# Side-chain changes in a nanobody against a Bacillales acetyltransferase

An aspartate on one strand of this Bacillales acetyltransferase marks the site of interest, lying between a hydrophobic patch and a more polar stretch of surface. The binder is a 117-residue nanobody (VHH). All structures here are computed rather than measured, and each statement about binding is a prediction drawn from the modeled interface.

Target sequence: MQIKKGTNKFYVGEDENNFLAQMTYVPSGEGMIIIDHTEVSDELRGQHVGKDLVEAGVTYARENNLKIVPLCPFAKSVFDKTPEYEDVLKN

Starting nanobody: EVQLVESGGGLVQPGGSLTLSCAASGFTISTNTLAWYRQAPGKKRELVAFITVDGDTYYMDSVKGRFTISRDNAKNSVYLQMNSLRAEDTAVYYCAANDRITGETSWGQGTLVTVSS

Predicted starting complex, target first:
């Protein structure tokens, strides 16, 4: 499944407004984005799409010198389990 | 048409409290992440508090424990309870909404809070 970038999101599907999975974020100033929501349709369950979405967000943050607040519980869980993402983690 | 209208600002003494309200019209806030920002004279606008559609909250360090953001989807409104106010909290406060489906961001025009020293 190819992860695409949309307006303040990463998603899977042909259309950013009608997607099978997404992870949304909000640019919140001071070089910070807040990951506020993640959703994955039942069709994609068990394919690690949620983790891939978070990884895309981390790559984006690294490329743009941003820090991430993983406020959504799923994103927080991924960050808690992935020490390699600590370089972009905002406290 | 989409509007966010803040209210509740004013002059308050240090240590006092204010409640800011932000009412949305032209859309429902139920699909929106909501936030309060502030801008003090000569400073950049900064995030104060943030609440997701699921109720998860985030606060800037300087207001943590003093300010509480809440949402009332039935009244199409977001609130900021500000307690133990300090002179450095003086700013224009803006509410903002970010739509989780469209990615659109809506801003209010702001309400002034002045904390006299």
């Amino acid at each position: 499944m190819q992860i695409k970038k949309g307006t303040n999101k990463f998603y899977v599907g042909e259309d950013e407004n009608n997607f099978l999975a997404q992870m949304t974020y909000v640019p919140s100033g001071e070089g910070m984005i807040i990951i506020d929501h993640t959703e994955v349709s039942d069709e994609l369950r068990g394919q690690h799409v949620g983790k891939d979405l978070v990884e895309a967000g981390v790559t984006y943050a690294r490329e743009n010198n941003l820090k991430i607040v993983p406020l959504c519980p799923f994103a927080k869980s991924v960050f808690d389990k992935t020490p390699e993402y600590e370089d972009v983690l905002k406290n | 048409e989409v509007q966010l209208v803040e209210s509740g600002g004013g002059l308050v003494q240090p240590g006092g409290s204010l409640t800011l309200s932000c009412a949305a019209s032209g859309f429902t806030i139920s699909t929106n992440t909501l936030a309060w920002y502030r801008q003090a004279p000569g400073k950049k606008r900064e995030l104060v508090a943030f609440i997701t559609v699921d109720g998860d909250t985030y606060y800037m360090d300087s207001v943590k424990g003093r300010f509480t953001i809440s949402r009332d989807n039935a009244k199409n409104s977001v609130y900021l309870q500000m307690n133990s106010l300090r002179a450095e909290d003086t700013a224009v406060y803006y509410c903002a909404a970010n739509d989780r489906i469209t990615g659109e961001t809506s801003w209010g025009q702001g309400t002034l809070v002045t904390v006299s020293s």

Residues are numbered sequentially along each chain, without an antibody numbering scheme. At the start, the nanobody's CDR1 loop hydrogen-bonds to that aspartate, target D36. CDR2 covers the hydrophobic target residues V26, M32, I34, V69 and L71, while CDR3 reaches K9, F19, Q22, H37 and E39. Each variant is built from, and compared with, the best design so far, called the incumbent. All changes are in the nanobody.

## 1. T33S

T33 in CDR1 hydrogen-bonds to target D36 and rests against it. With serine here, the nanobody is predicted to bind much more tightly and becomes the incumbent. S33 keeps both interactions, so the methyl group appears dispensable. Binder R100 loses a backbone hydrogen bond to target Q22, and the contacts do not explain the large gain.

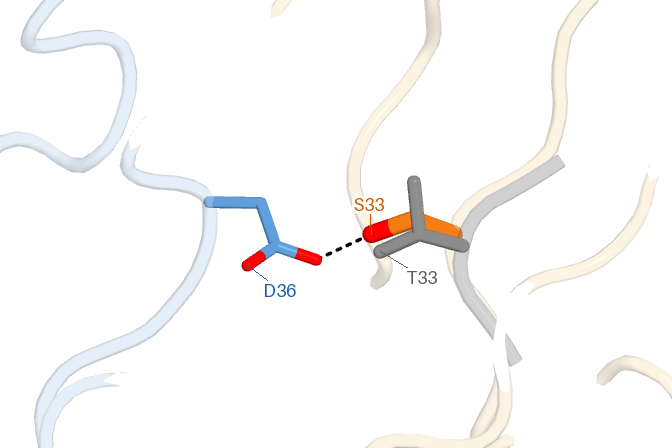
T33S beside target D36, with the old side chain in gray, the new one in orange and the target in blue. These views use one predicted model apiece and draw its polar contacts as dashes; the description keeps to bonds found in a majority of the models.

## 2. R100A

R100 in CDR3 lies against target H37 and hydrogen-bonds to it. The alanine variant is a far poorer predicted binder. A100 only grazes target K9, Q22, T24 and H37, and binder D56 loses contact with target P73. A methyl group is probably too small to cover the histidine.

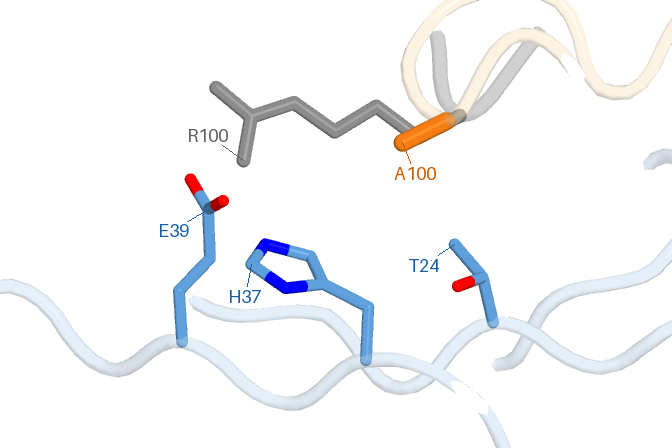
R100A with target T24, H37 and E39.

## 3. T57V

T57 in CDR2 makes only glancing contact with target L71. Predicted binding is essentially unchanged by valine, and the incumbent stays. V57 is just as peripheral, which may be why exchanging a hydroxyl for a methyl matters little.

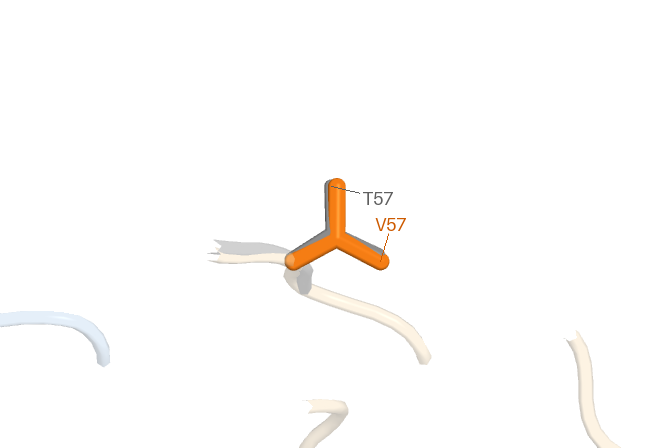
T57V, with no target residue near enough to be drawn.

## 4. Y58L

Y58 in CDR2 sits against target M32, V69 and L71. The change is computed to be favorable and joins T33S in the incumbent. L58 keeps V69 and L71 but trades M32 for I34. A compact, branched hydrocarbon plausibly fits among these aliphatic target residues better than a phenol ring does.

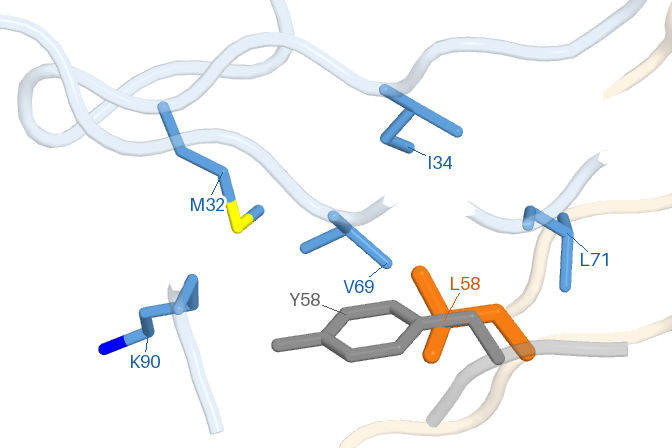
Y58L with target M32, I34, V69, L71 and K90.

## 5. F50M

F50 in CDR2 spans target V26, I34, D36 and L71. The methionine variant is predicted to bind more weakly and is set aside. M50 no longer reaches L71, suggesting that a flexible chain covers the patch less fully than the ring. Among other shifts, binder R100 loses its hydrogen bond to target H37 and salt bridge to E39, and engages T24.

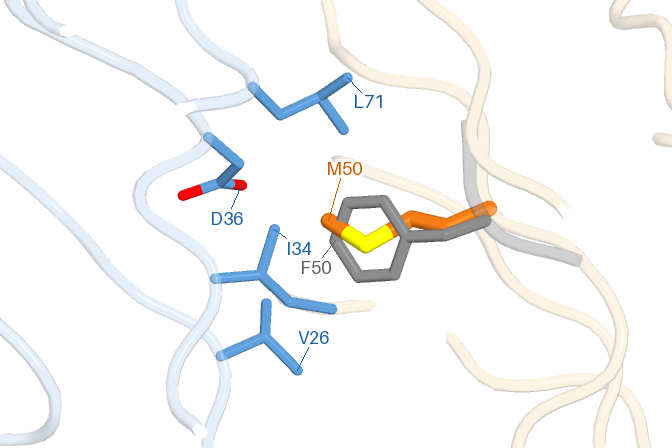
F50M with target V26, I34, D36 and L71.

## 6. R100I

In the incumbent, R100 contacts and hydrogen-bonds to target H37, forms a salt bridge with E39 and has a backbone hydrogen bond to Q22. Isoleucine is computed to be about neutral and is not adopted. I100 retains the backbone bond and the H37 contact, while binder S33 gains packing against target D36. Set beside the alanine result, this suggests that bulk matters more here than charge.

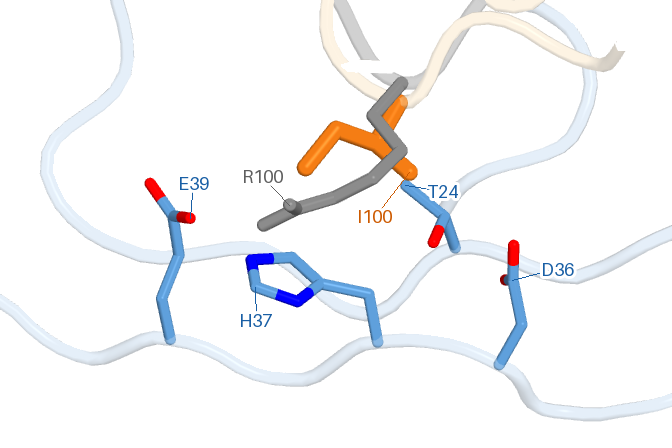
R100I with target T24, D36, H37 and E39.

## 7. F50I + N98D + R100N

F50 covers the hydrophobic patch, N98 in CDR3 touches target V26, and R100 engages target Q22, H37 and E39. Together, the changes give a much poorer predicted binder. No reliable bound arrangement emerges, so the new contacts are unknown and no single change can be blamed.

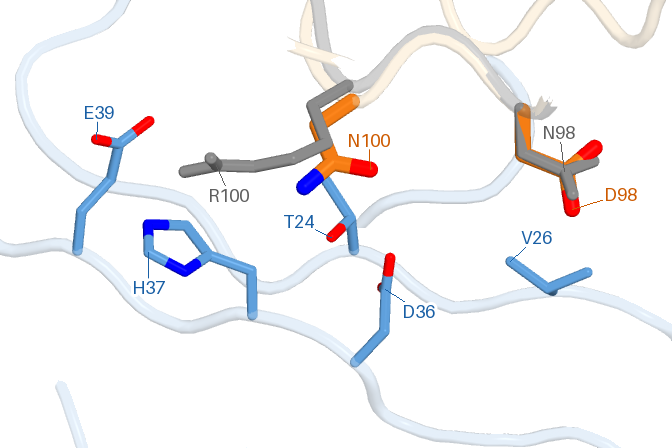
R100N and N98D, superimposed on the incumbent's pose, with target T24, V26, D36, H37 and E39.

## 8. I101V

I101 in CDR3 touches target N17 and F19 and makes a backbone hydrogen bond to K9. The variant is predicted to bind about as tightly as the incumbent, which stays. V101 keeps the hydrogen bond and N17 but loses F19, so that contact seems to contribute little by itself.

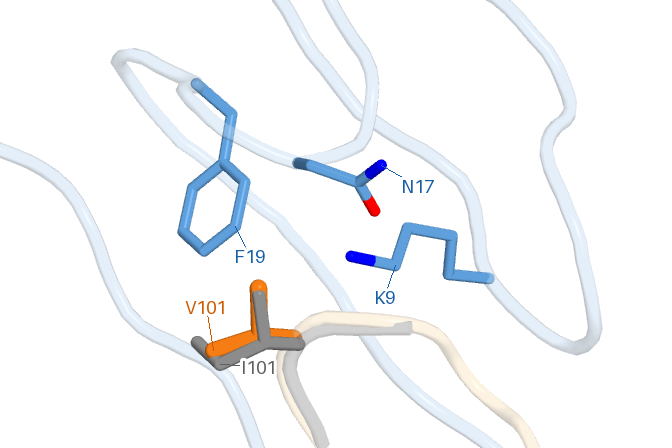
I101V with target K9, N17 and F19.

## 9. L58F + R100S + G103L

L58 meets target I34, V69 and L71, and R100 meets target Q22, H37 and E39. G103 in CDR3 has a backbone hydrogen bond to target N8. This combination is computed to be strongly unfavorable. The nanobody cannot be placed on the target with confidence. A small residue at position 100 may contribute, as with alanine, but the effects cannot be separated.

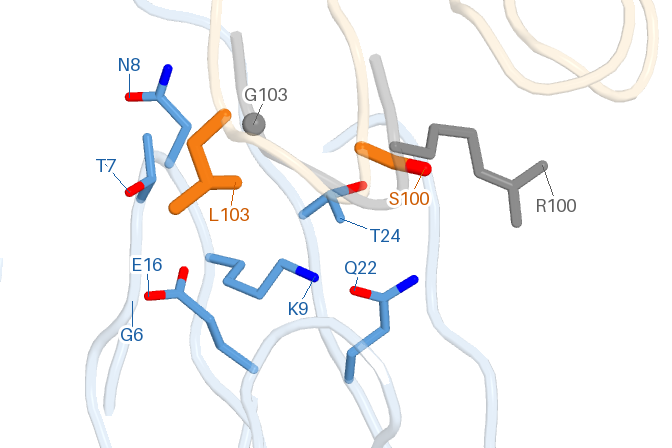
R100S and G103L, superimposed on the incumbent's pose, with target residues including T7, N8, K9, Q22 and T24.

## 10. F50Y

The F50 ring contacts target V26, I34, D36 and L71. With a hydroxyl added, the nanobody is predicted to bind far more weakly. Y50 keeps these contacts and gains a hydrogen bond to D36, while binder R100 shifts its salt bridge from target E39 to D36. The new bond may not repay the cost of burying a polar group and rearranging its neighbors.

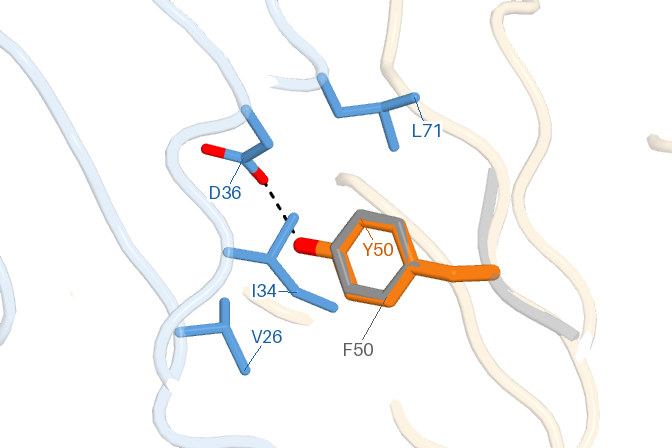
F50Y with target V26, I34, D36 and L71.

## 11. N98R

N98 rests against target V26. Arginine makes the nanobody a far poorer predicted binder. R98 still touches V26 and adds a hydrogen bond to the backbone of target N8, so the contacts do not account for the loss. A long, charged side chain may be hard to accommodate in this version of the loop.

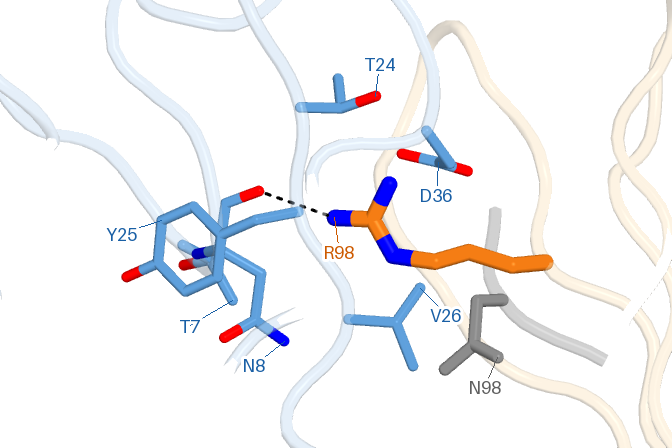
N98R with target T7, N8, T24, Y25, V26 and D36.

## 12. D56G + I101V + G103K

D56 in CDR2 lies against target L71 and P73, I101 engages target K9, N17 and F19, and G103 bonds to target N8. The set is computed to be highly unfavorable. K103 reaches target T7, N8 and T24, but G56 scarcely meets L71 and V101 has no stable contact. Because I101V alone is neutral, the loss probably involves the other changes or their combination with it.

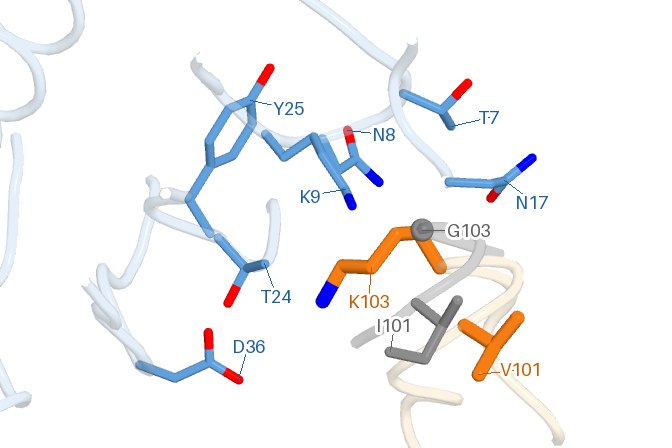
G103K and I101V with target residues including T7, N8, K9, N17 and T24.

## 13. T52S + N98R + G103Q

T52 in CDR2 touches target D36 and L71, N98 touches target V26, and G103 bonds to target N8. The result is a comparable predicted binder, and the incumbent is retained. S52 only brushes D36, R98 stays on V26, and Q103 lies against target T7, N8 and T24. Binder S33 loses its hydrogen bond to D36. Since N98R alone is very costly, its partners apparently compensate, possibly through the glutamine's added contacts, though neither is tested alone.

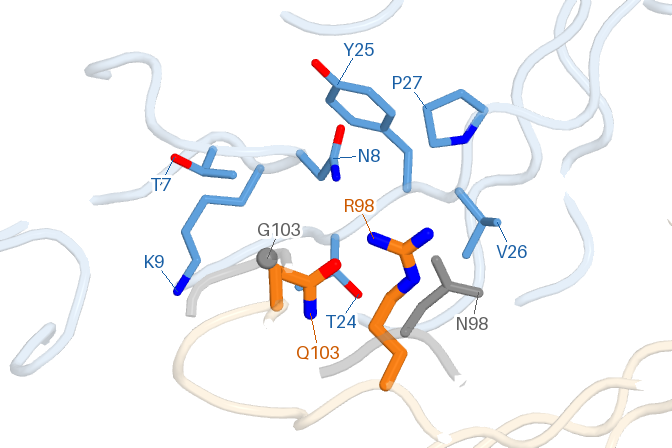
G103Q and N98R with target residues including T7, N8, T24 and V26.

## 14. F50L + L58D + I101M

F50 and L58 share the hydrophobic patch, while I101 engages target K9, N17 and F19. This variant is predicted to bind much more weakly. L50 loses target D36 and L71, D58 loses target V69, and M101 loses target N17. Reduced coverage and a carboxylate against hydrophobic side chains are plausible causes. New hydrogen bonds from binder Y37 and L47 to the target backbone at P27 and S28 evidently do not compensate.

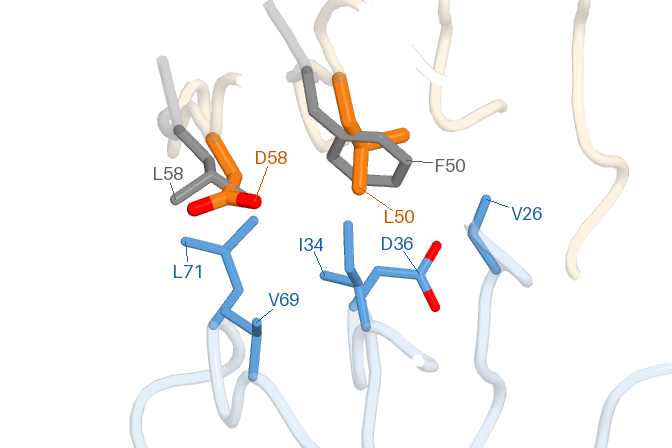
F50L and L58D with target V26, I34, D36, V69 and L71.

## 15. N98L

The incumbent's N98 contacts target V26. Leucine is computed to be very unfavorable here. L98 keeps that contact, but binder I101 loses target N17 and F19, and binder Y37 loses target S28. Although leucine would seem to suit a valine neighbor, the asparagine may help maintain the shape of CDR3.

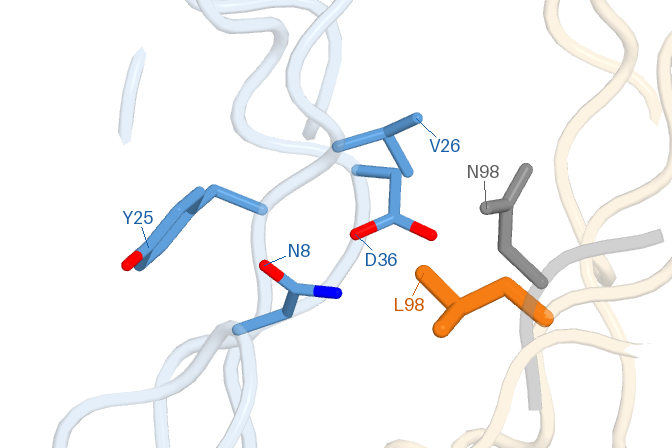
N98L with target N8, Y25, V26 and D36.

## 16. D56L

D56 sits against target L71 and P73. The leucine variant is a poorer predicted binder. L56 touches the same residues, while binder L58 loses L71 and binder Y37 loses target S28. The added hydrocarbon may disturb neighboring packing without supplying new contacts of its own.

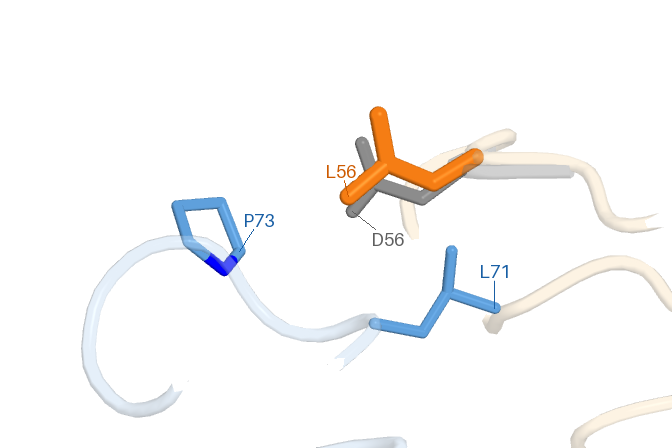
D56L with target L71 and P73.

## 17. D54G + R100I + G103Q

D54 in CDR2 only skims target H37, R100 engages target Q22, H37 and E39, and G103 bonds to target N8. The variant is predicted to bind more tightly, and all three changes enter the incumbent. G54 has no persistent contact, I100 keeps H37 and the backbone bond to Q22, and Q103 meets target T7, N8 and T24. R100I alone is neutral, so the glutamine's packing is an attractive explanation, but an effect of G54 or of the combination cannot be excluded.

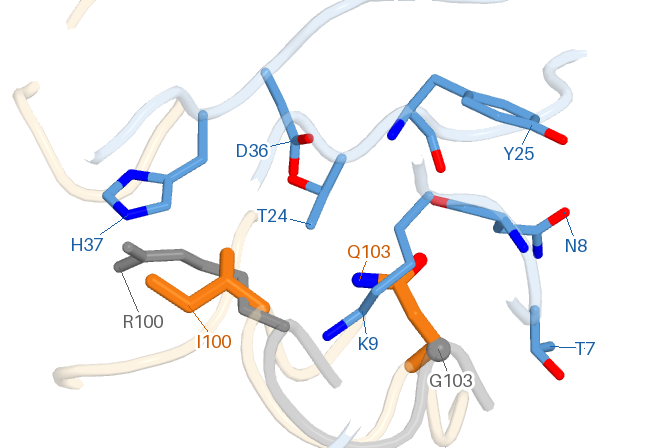
R100I and G103Q with target residues including T7, N8, T24 and H37.

## 18. T52S + L58Y + I100R

T52 touches target D36 and L71, L58 touches target I34, V69 and L71, and I100 engages target Q22 and H37. These changes are computed to be unfavorable and are not kept. S52 makes only marginal contact, Y58 trades target I34 for M32, and R100 loses the Q22 bond while gaining a hydrogen bond to target T24 and a salt bridge to D36. Reversing the favorable Y58L change probably contributes, although it is not isolated here.

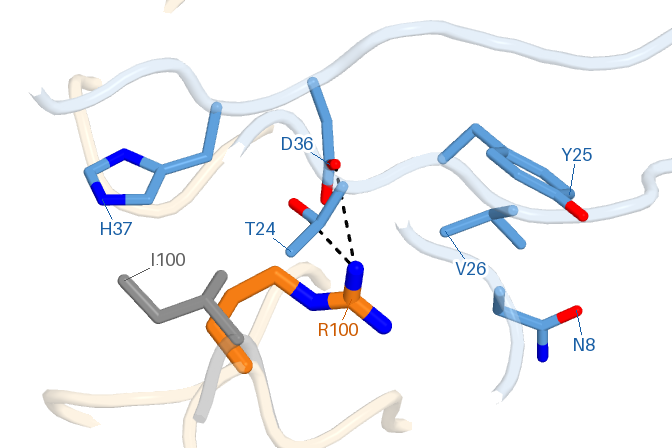
I100R with target N8, T24, Y25, V26, D36 and H37.

## The final design and the target's preferences

The best design is variant 17, which carries T33S + D54G + Y58L + R100I + G103Q relative to the start. It is predicted to bind far more tightly than the starting nanobody, and its interface is modeled with confidence.

Final nanobody: EVQLVESGGGLVQPGGSLTLSCAASGFTISTNSLAWYRQAPGKKRELVAFITVGGDTLYMDSVKGRFTISRDNAKNSVYLQMNSLRAEDTAVYYCAANDIITQETSWGQGTLVTVSS

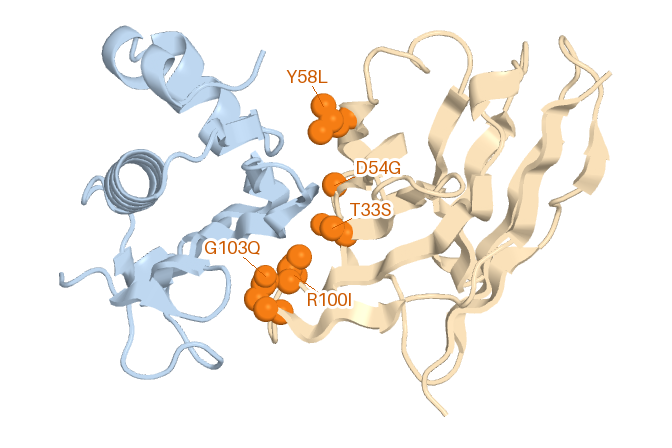
The final complex, with the target in pale blue, the nanobody in pale orange and the side chains that differ from the start as orange spheres.

On the hydrophobic patch formed by target V26, I34, V69 and L71, the predictions favor phenylalanine at binder position 50 and leucine at 58, flanked by T52 and D56. Opposite target D36, they prefer serine to threonine at position 33. In CDR3 they favor asparagine at 98 and a side chain at 100 large enough to cover target H37, with isoleucine and arginine about equal when compared directly. Position 101 accepts isoleucine or valine, with a backbone hydrogen bond to target K9. Glutamine at 103 extends the packing to target T7, N8 and T24, though it is supported only in combination with other changes.

The predictions disfavor methionine or tyrosine at 50, alanine at 100, leucine at 56 or 98, and arginine at 98 on its own. An extra hydrogen bond or a more hydrophobic side chain is no guarantee of tighter predicted binding, and each is best judged together with its effect on neighboring contacts.